# An antibody Fv against a Bacteroidales homeodomain-like protein

The starting design is an antibody Fv whose heavy chain (HC) supplies most of the contacts with a Bacteroidales homeodomain-like domain-containing protein, while the light chain (LC) touches one edge. No affinity measurements support what follows; structures and outcomes alike are predictions.

Target: MQMNKRIKNILRCYAAGMGIKETASTFHTSRNTVRKYVRLFLSSGKSIDQLLSLSEEQLHEMFVGTESRRR

Starting design: VH: QVQLVESGGGVVQPGRSLRLSCAASGFTFSRHADHWVRQAPGKGLEWVAVMIDEVDYEDYVDSVKGRFTISRDNSKNTLYLQMNRLRAEDTAVYYCARARLNLGRGEDSTPNDGMAVWGQGTTVTVSS VL: DIQMTQSPSSLSASVGDRVTITCRASQGIGNGLGWYQQKPGKAPKRLIYAASRLQSGVPSRFSGSGSGTEFTLTISSVQPEDFVTYYCLQNYNTSNTFGGGTKVEIK

Predicted complex (target, then binder):
């Protein structure tokens, strides 16, 4: 499964109202991973529709090349 | 619908600590960011800190990093600001505010709609 | 950090005048800007969000425009209760920045 497609699907489900725990279970990943992607999404300044419209290269830059913040 | 009420302000000497509270009641957005904003006497608004509890995110204005800590007690529906090593320039009215996290469609929106709900403020005075 | 430059810092107007307040961002912020009104001794109140969307309950004489780096709050016909202070806020990302404020004074 492509990393960018998985990230898009995680964020699509989160934006539709799915909680962090349920999203993590649905995609067989950790809650920390889901929280990381959501933090990057919320910090991007983009709406969910704009984010889902990004190219593969733009998504890679945003989610793979970007330092995530966590406390 | 949601109401925010700050408390814990007071007069303290430089170098001391205070903890501010922001109690929330009523209905609120399912997903939100909580902020502290301050206003020094006769001055403008300054953003201080944000917490997005659902995703374990916090951040601070540079002038308070390492001294202030934002936190939350979900059992009390209360946001806190722990302020250590207070300085005279920290003297201000402190507001808590809540922002809706915008998760809907919108070519004309960001994930964050800004601070929809504000408390009344609590006053912190740091003086010798 | 995203810096917000708000102008003017103060202005004088008569009741019925059109008032325009501007904020400029140090980088593009899309529509991630809101306008807030603050009466003396009170907490701020949101007037405009997403650059141009009017908050429910706010009079239609208030409007917002702009995107990217330049944003404007307009009061089409200023009323006696409007002679207070206004702030822009960038909320493009999770760290927010207020403009310096504009005090609208009665002439």
């Amino acid at each position: 499964m492509q990393m960018n497609k998985r990230i898009k699907n995680i964020l699509r489900c989160y934006a539709a109202g799915m909680g962090i725990k349920e999203t993590a279970s649905t995609f067989h990943t950790s809650r920390n991973t889901v929280r990381k992607y959501v933090r990057l999404f919320l910090s991007s300044g983009k709406s969910i529709d704009q984010l889902l419209s990004l190219s593969e290269e733009q998504l890679h830059e945003m989610f793979v090349g970007t330092e995530s913040r966590r406390r | 619908q949601v109401q925010l009420v700050e408390s814990g302000g007071g007069v303290v000497q430089p170098g001391r600590s205070l903890r501010l509270s922001c109690a929330a009641s009523g209905f609120t957005f399912s997903r939100h960011a909580d902020h502290w904003v301050r206003q020094a006497p006769g001055k403008g608004l300054e953003w201080v800190a944000v917490m997005i509890d659902e995703v374990d995110y916090e951040d601070y204005v540079d002038s308070v990093k390492g001294r202030f800590t934002i936190s939350r007690d979900n059992s009390k529906n209360t946001l806190y600001l722990q302020m250590n090593r207070l300085r005279a320039e920290d003297t201000a009215v402190y507001y808590c505010a809540r922002a809706r996290l915008n998760l809907g469609r919108g070519e004309d929106s960001t994930p964050n709609d800004g601070m929809a709900v504000w408390g009344q403020g609590t006053t912190v005075t740091v003086s010798s | 950090d995203i810096q917000m430059t708000q102008s003017p810092s103060s202005l004088s107007a008569s009741v019925g005048d059109r008032v325009t307040i501007t904020c400029r961002a140090s980088q593009g912020i899309g529509n991630g800007l809101g306008w807030y009104q603050q009466k003396p001794g009170k907490a701020p109140k949101r007037l405009i969000y997403a650059a141009s969307r009017l908050q429910s309950g706010v009079p239609s004489r208030f409007s917002g425009s702009g995107s990217g780096t330049e944003f404007t709050l307009t009061i089409s016909s200023v009323q006696p209760e409007d002679f207070v202070t206004y702030y822009c806020l960038q909320n493009y990302n999770t760290s927010n920045t207020f403009g310096g404020g504009t005090k609208v004074e009665i002439k």

Numbering runs sequentially along each chain, without an antibody scheme. Binder residues are marked HC or LC, and unmarked residues belong to the target.

HC Arg31 in CDR-H1 sits against Tyr14 and the loop that follows it. CDR-H2 meets the helix carrying Arg35 and Arg39, while CDR-H3 covers Ala15, Phe41 and Leu42. Each candidate is made from, and compared with, the best so far: the working design.

## The heavy-chain loops around Tyr14 and Arg39

We begin with HC R31V/L103I. HC Arg31 hydrogen-bonds to the Tyr14 and Met18 backbone and rests on Tyr14 and Gly17; HC Leu103 lies against Tyr14, Ala15 and Phe41. The pair is predicted to disfavor binding, and no reliable pose emerges. Valine's inability to make those side-chain hydrogen bonds is one possible cause.

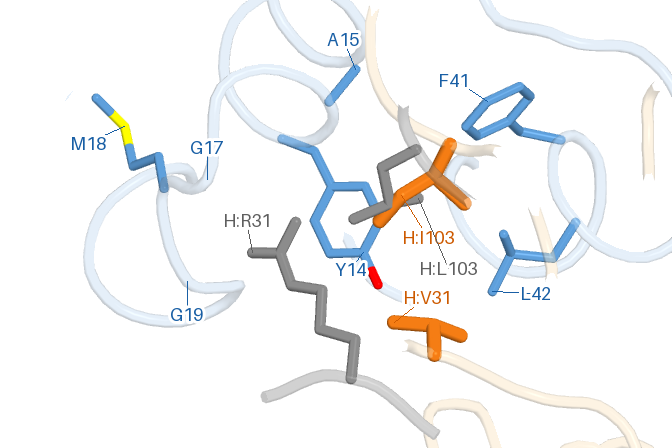
HC R31V/L103I near Tyr14, Met18 and Phe41, with old side chains gray, new ones orange and target residues blue. Only one of the repeated predictions is pictured each time, with dashes for its possible hydrogen bonds; a bond that most other predictions lack is treated as absent in the text.

HC R31Y/D56R/Y57K/S109T replaces that arginine again, along with HC Asp56, salt-bridged to Arg35 and Arg70, HC Tyr57, resting on Arg39 and Arg69, and HC Ser109, grazing Ser47 and Gln50. Predicted binding is far weaker than in the working design. Placement is uncertain, but new positive charges facing arginines could repel.

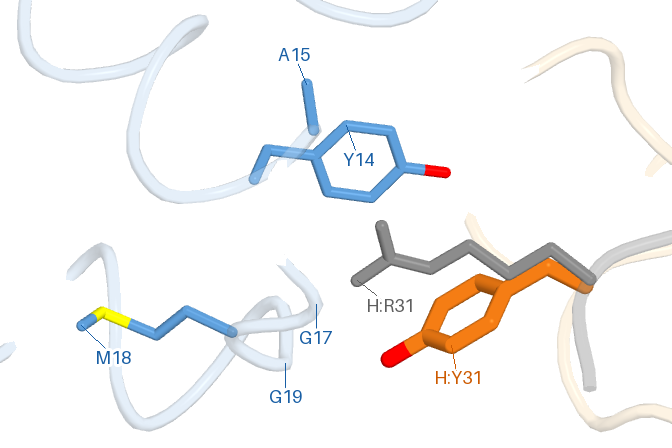
HC R31Y overlaid on the earlier pose, beside Tyr14 and Met18.

In HC I52L/V55F/L101Q/T110N, the best-connected original residue is HC Val55, which nestles against Arg35, Val38 and Arg39, its backbone hydrogen-bonded to Arg39. HC Ile52 and Leu101 brush Leu42, and HC Thr110 brushes Gly45. The model reports greatly impaired binding and no settled pose. Phenylalanine may be too bulky for the valine's niche.

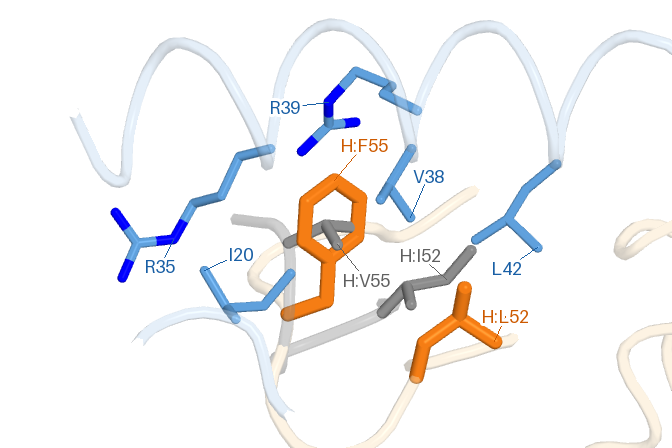
HC V55F/I52L near Arg35, Val38, Arg39 and Leu42.

HC V55Q/E58I changes the same valine and HC Glu58, which leans on Arg71. Under these swaps, predicted binding is worse. The pose is unresolved, though a longer, polar side chain plausibly fits poorly against Val38.

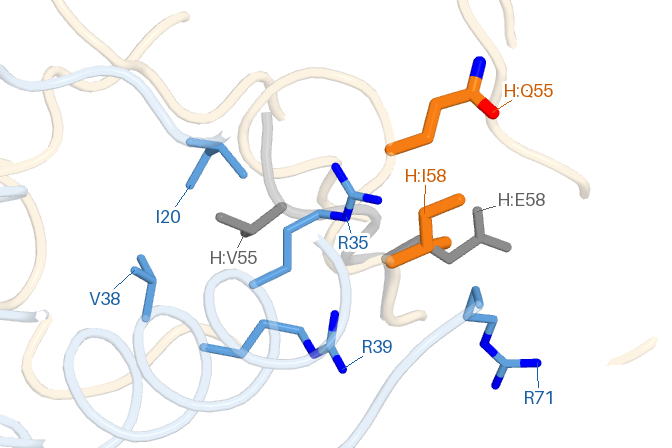
HC V55Q/E58I overlaid on the earlier pose, near Val38, Arg39 and Arg71.

HC R31Q/Y57K alters the arginine at the Met18 loop and the ring on Arg39. This combination is predicted to disfavor binding strongly, leaving no dependable pose. Glutamine's shorter reach or lysine's charge beside Arg39 could be responsible.

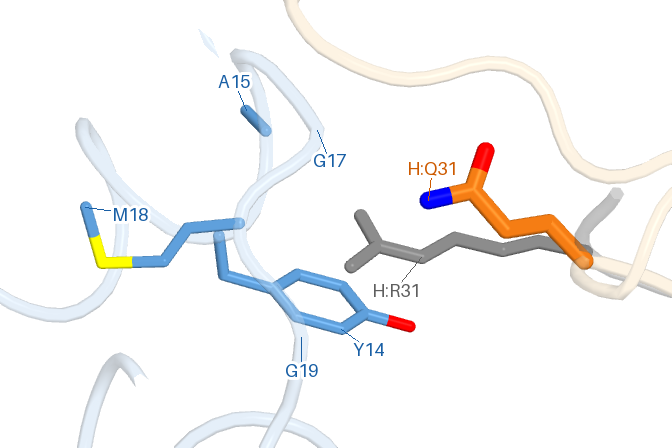
HC R31Q overlaid on the earlier pose, beside Tyr14 and Met18.

## CDR-H3, CDR-H2 and the light-chain edge

HC L103I with LC S52N pairs the leucine on Tyr14, Ala15 and Phe41 with a CDR-L2 serine lacking steady contact. In this variant, predicted binding is stronger, and it becomes the working design. HC Ile103 keeps those neighbors and adds Leu42, perhaps because its branching suits the hydrophobic patch; LC Asn52 makes no steady contact. Neither swap is isolated, but the result points to R31V as the first candidate's problem.

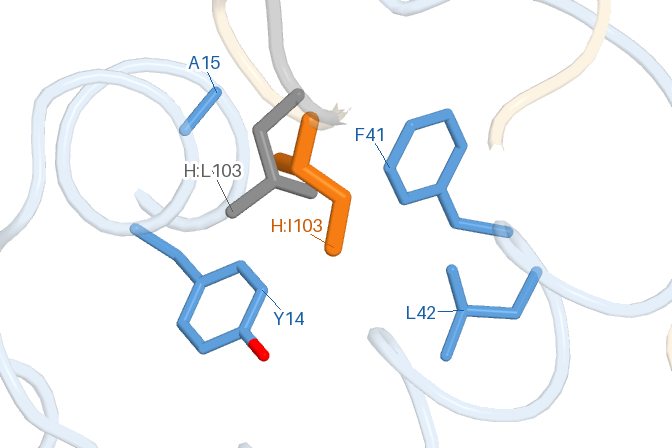
HC L103I against Tyr14, Ala15, Phe41 and Leu42.

Next comes HC R31F/E54W/D56Q with LC T94F. Besides the CDR-H1 arginine, it replaces HC Glu54, which hydrogen-bonds to Tyr14 and touches Ile20, HC Asp56, paired with Arg35, and LC Thr94, on Leu42. Modelled binding is severely impaired, with no credible pose. The large rings may crowd the interface while displacing polar bonds.

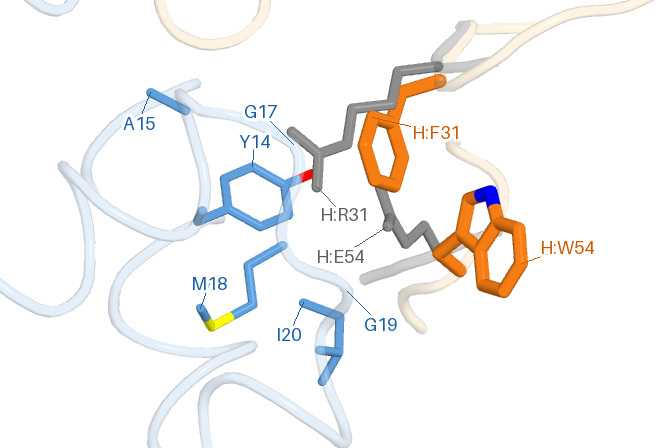
HC R31F/E54W overlaid on the earlier pose, near Tyr14, Met18 and Ile20.

HC R31K/D56T/I103Y with LC Y92F changes the contacts at Met18, Arg35 and the hydrophobic patch, plus LC Tyr92, which touches Gly45 and hydrogen-bonds to the Ser44 backbone. Predicted binding is much worse. HC Tyr103 gains hydrogen bonds to Tyr14 and, backbone to backbone, Ile48. However, HC Lys31 loses the Tyr14 backbone bond while keeping Met18, the Arg35 salt bridge and Ser44 bond disappear, and CDR-H3 lets go of Ser47 and Gly45. The losses apparently outweigh the gains.

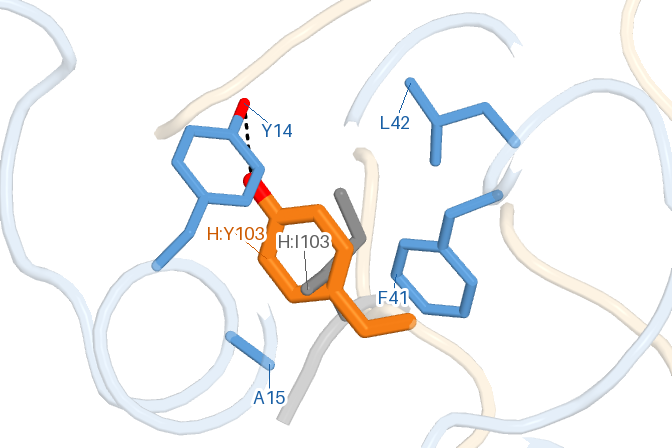
HC I103Y against Tyr14, Ala15, Phe41 and Leu42.

HC R31D/D56Y/Y57W with LC Y92S replaces the partners of Met18, Arg35, Arg39 and Ser44. The set is predicted to disfavor binding heavily, and its placement is unclear. Aspartate cannot donate hydrogen bonds as arginine does, and the larger CDR-H2 rings may not fit.

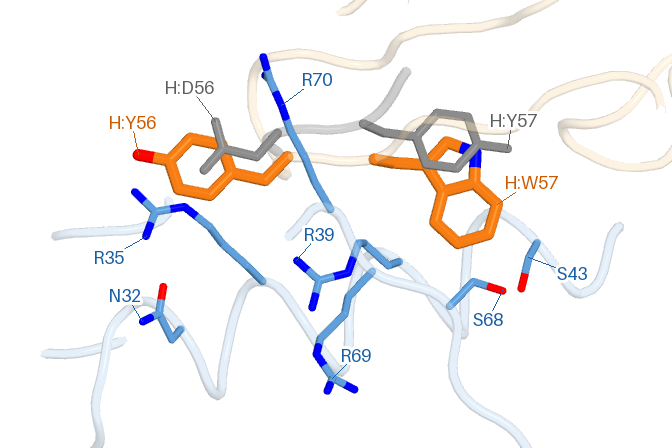
HC D56Y/Y57W near Arg35, Arg39 and Ser43.

HC V55T/G104S/G106S with LC Y92E changes the valine on Val38, the tyrosine at Ser44, and two glycines: HC Gly104 skims Ala15 and Ile48, and HC Gly106 skims Asp49. Computed binding is far weaker than in the working design, without a trustworthy pose. Threonine puts a hydroxyl into a nonpolar contact, and CDR-H3 may need glycine's flexibility.

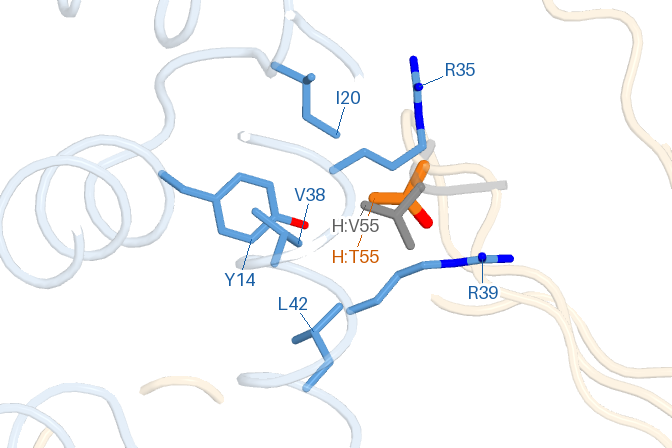
HC V55T near Arg35, Val38 and Arg39.

HC E54I/D56F/G106Y with LC Y92F replaces the acids bonded to Tyr14 and Arg35, the glycine near Asp49 and the tyrosine at Ser44. The model gives sharply impaired binding and no clear placement. Added hydrophobic bulk probably cannot substitute for these polar bonds.

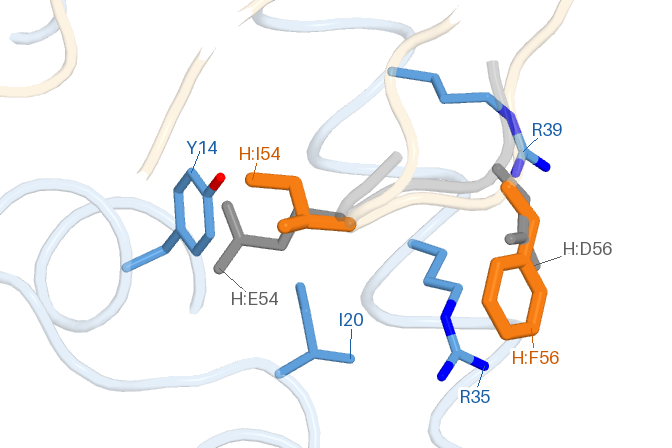
HC E54I/D56F near Tyr14, Ile20 and Arg35.

## The surface around Leu42 and its rim

HC L101F/N102R changes two CDR-H3 residues that currently have no steady target contact. Under these swaps, predicted binding is better, and both enter the working design. HC Phe101 reaches Tyr14 and Leu42, while HC Arg102 finds no steady partner. The pose shifts: HC Tyr57 gains Leu42, HC Ile103 trades Leu42 for Ile48, and the HC Gly106 backbone bonds to Asp49. The Arg35 salt bridge and a hydrogen bond to Ser47 are lost, so better hydrophobic coverage may be compensating.

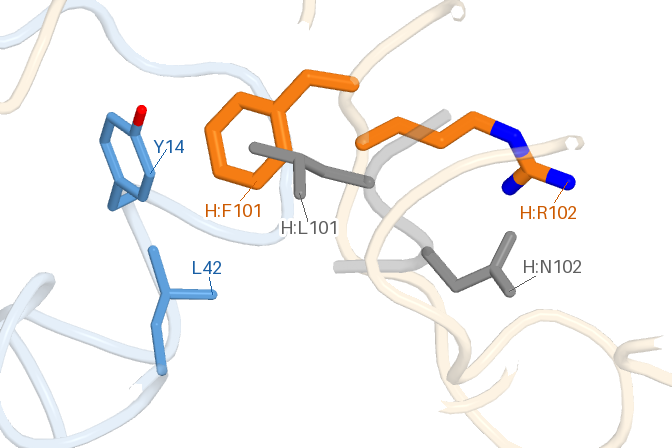
HC L101F/N102R near Tyr14 and Leu42.

HC R31D/D56G/Y57F/F101P replaces that new ring, the arginine at Met18, the aspartate now only grazing Arg35 and Arg39, and the tyrosine on Arg39, Leu42 and Ser43. These swaps are predicted to disfavor binding strongly. HC Asp31 and Pro101 make no steady contacts, HC Phe57 loses Arg39, and HC Glu54 leaves Tyr14 for the Ile20 backbone as the pose moves. Losing so much of the hold on Tyr14 is a likely cause.

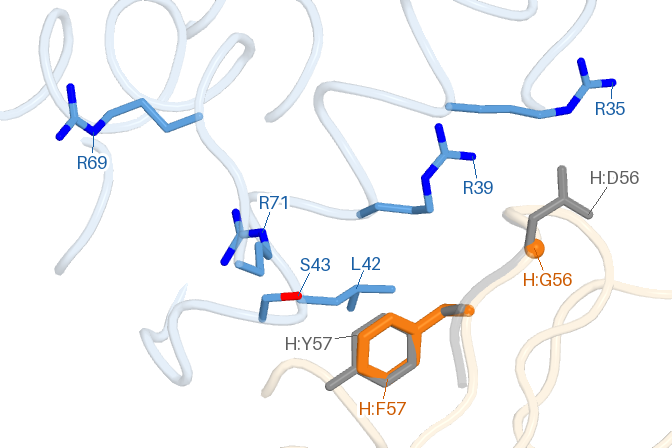
HC Y57F/D56G near Arg35, Arg39, Leu42 and Ser43.

HC F101L/I103L restores the original leucines in place of the ring on Tyr14 and Leu42 and the isoleucine on Tyr14, Ala15, Phe41 and Ile48. Predicted binding is about as strong as in the working design, which stays unchanged. HC Leu101 only brushes Leu42 and HC Leu103 loses Ile48, but the Arg35 salt bridge returns, HC Ile52 meets Leu42 and HC Arg105 meets Leu52. These gains may offset the losses. The tie also cautions against crediting earlier improvements to HC Phe101 and Ile103 alone.

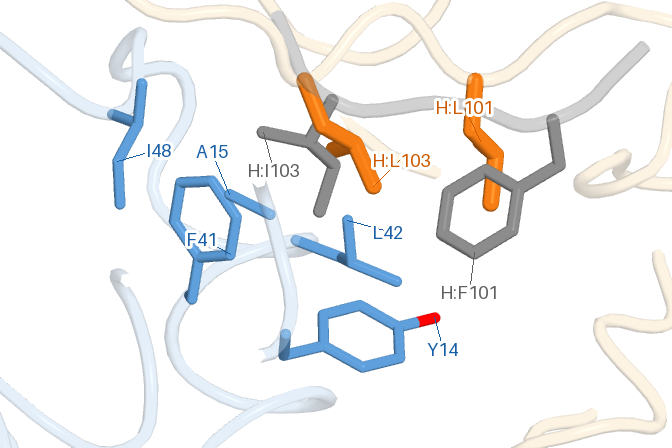
HC F101L/I103L near Tyr14, Phe41, Leu42 and Ile48.

HC I52Y/F101R changes the isoleucine grazing Leu42 and the ring spanning Tyr14 and Leu42. Modelled binding is greatly impaired. HC Tyr52 rests on Leu42 and HC Arg101 on Tyr14, but HC Arg31 loses its hydrogen bonds to Tyr14 and Met18. Extra bulk or charge may dislodge it without its being swapped.

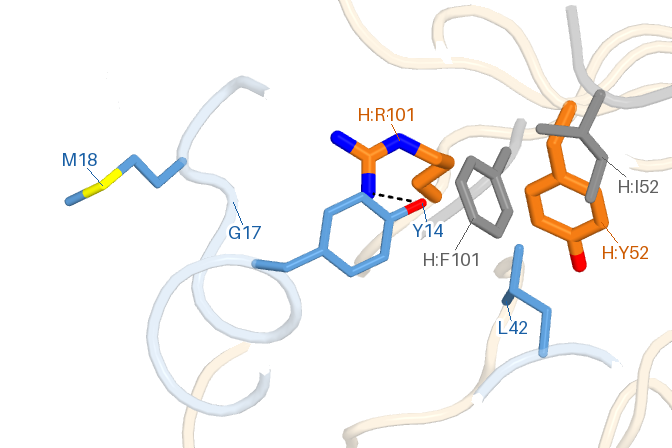
HC I52Y/F101R near Tyr14, Met18 and Leu42.

In HC H32Y/D108S/P111V with LC N93S, only HC Pro111 starts with a steady contact, a light touch on Leu42. Predicted binding is better, and all four swaps join the working design. HC Val111 settles against Phe41 and Leu42, while the others still lack steady contacts. Fuller hydrophobic packing is a plausible reason, though indirect effects remain possible.

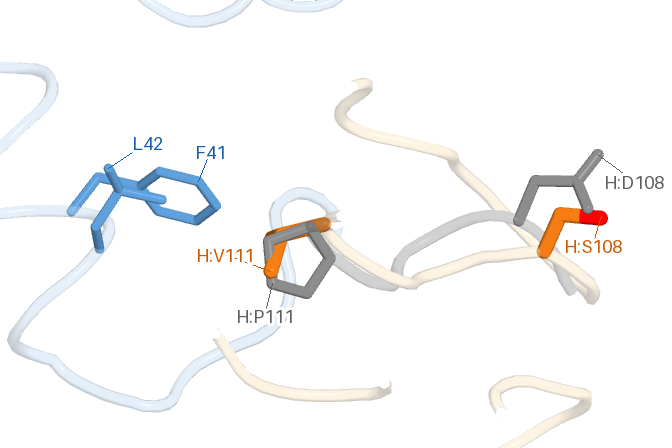
HC P111V/D108S near Phe41 and Leu42.

HC R31Y/Y57I/G106L with LC Y92H replaces the arginine at Met18, the ring on Arg39, Leu42 and Ser43, the glycine bonded to Asp49, and a tyrosine now skimming Ser47 and Gln50. The set is predicted to disfavor binding strongly, and no convincing pose forms. Disturbing all three HC loops may remove too much support.

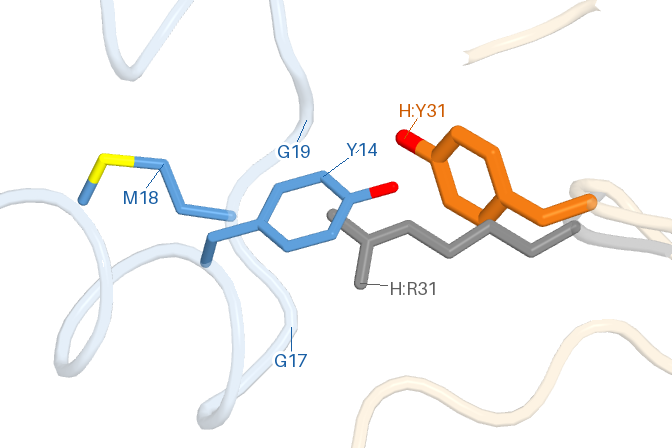
HC R31Y beside Tyr14, Gly17 and Met18.

## What the target wants

The best design carries HC H32Y/L101F/N102R/L103I/D108S/P111V and LC S52N/N93S. It has a confidently modelled interface and is predicted to bind far better than the start.

Final design: VH: QVQLVESGGGVVQPGRSLRLSCAASGFTFSRYADHWVRQAPGKGLEWVAVMIDEVDYEDYVDSVKGRFTISRDNSKNTLYLQMNRLRAEDTAVYYCARARFRIGRGESSTVNDGMAVWGQGTTVTVSS VL: DIQMTQSPSSLSASVGDRVTITCRASQGIGNGLGWYQQKPGKAPKRLIYAANRLQSGVPSRFSGSGSGTEFTLTISSVQPEDFVTYYCLQNYSTSNTFGGGTKVEIK

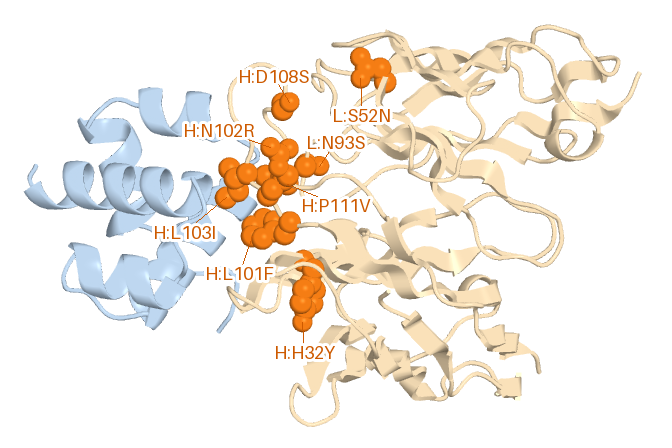
The final complex, with the target pale blue, the binder pale orange and side chains that differ from the start as orange spheres.

The predictions favor hydrophobic coverage of Tyr14, Ala15, Phe41, Leu42 and Ile48: phenylalanine or leucine at HC 101, isoleucine or leucine at HC 103, and valine at HC 111, with LC Thr94 alongside. Compact HC Val55 suits the niche at Val38, and aromatic HC Tyr57 spans Arg39 to Ser43.

Around this core, they favor HC Arg31 bonding to the Tyr14 and Met18 backbone, HC Glu54 bonding to Tyr14, and HC Arg105 and the HC Gly106 backbone engaging Asp49. The HC Asp56 salt bridge appears dispensable.

They argue against replacing or dislodging HC Arg31, putting bulky or polar residues at HC 55, facing the target's arginines with positive charge, and filling in the CDR-H3 glycines. Each warning is an inference, because every candidate changes several residues at once.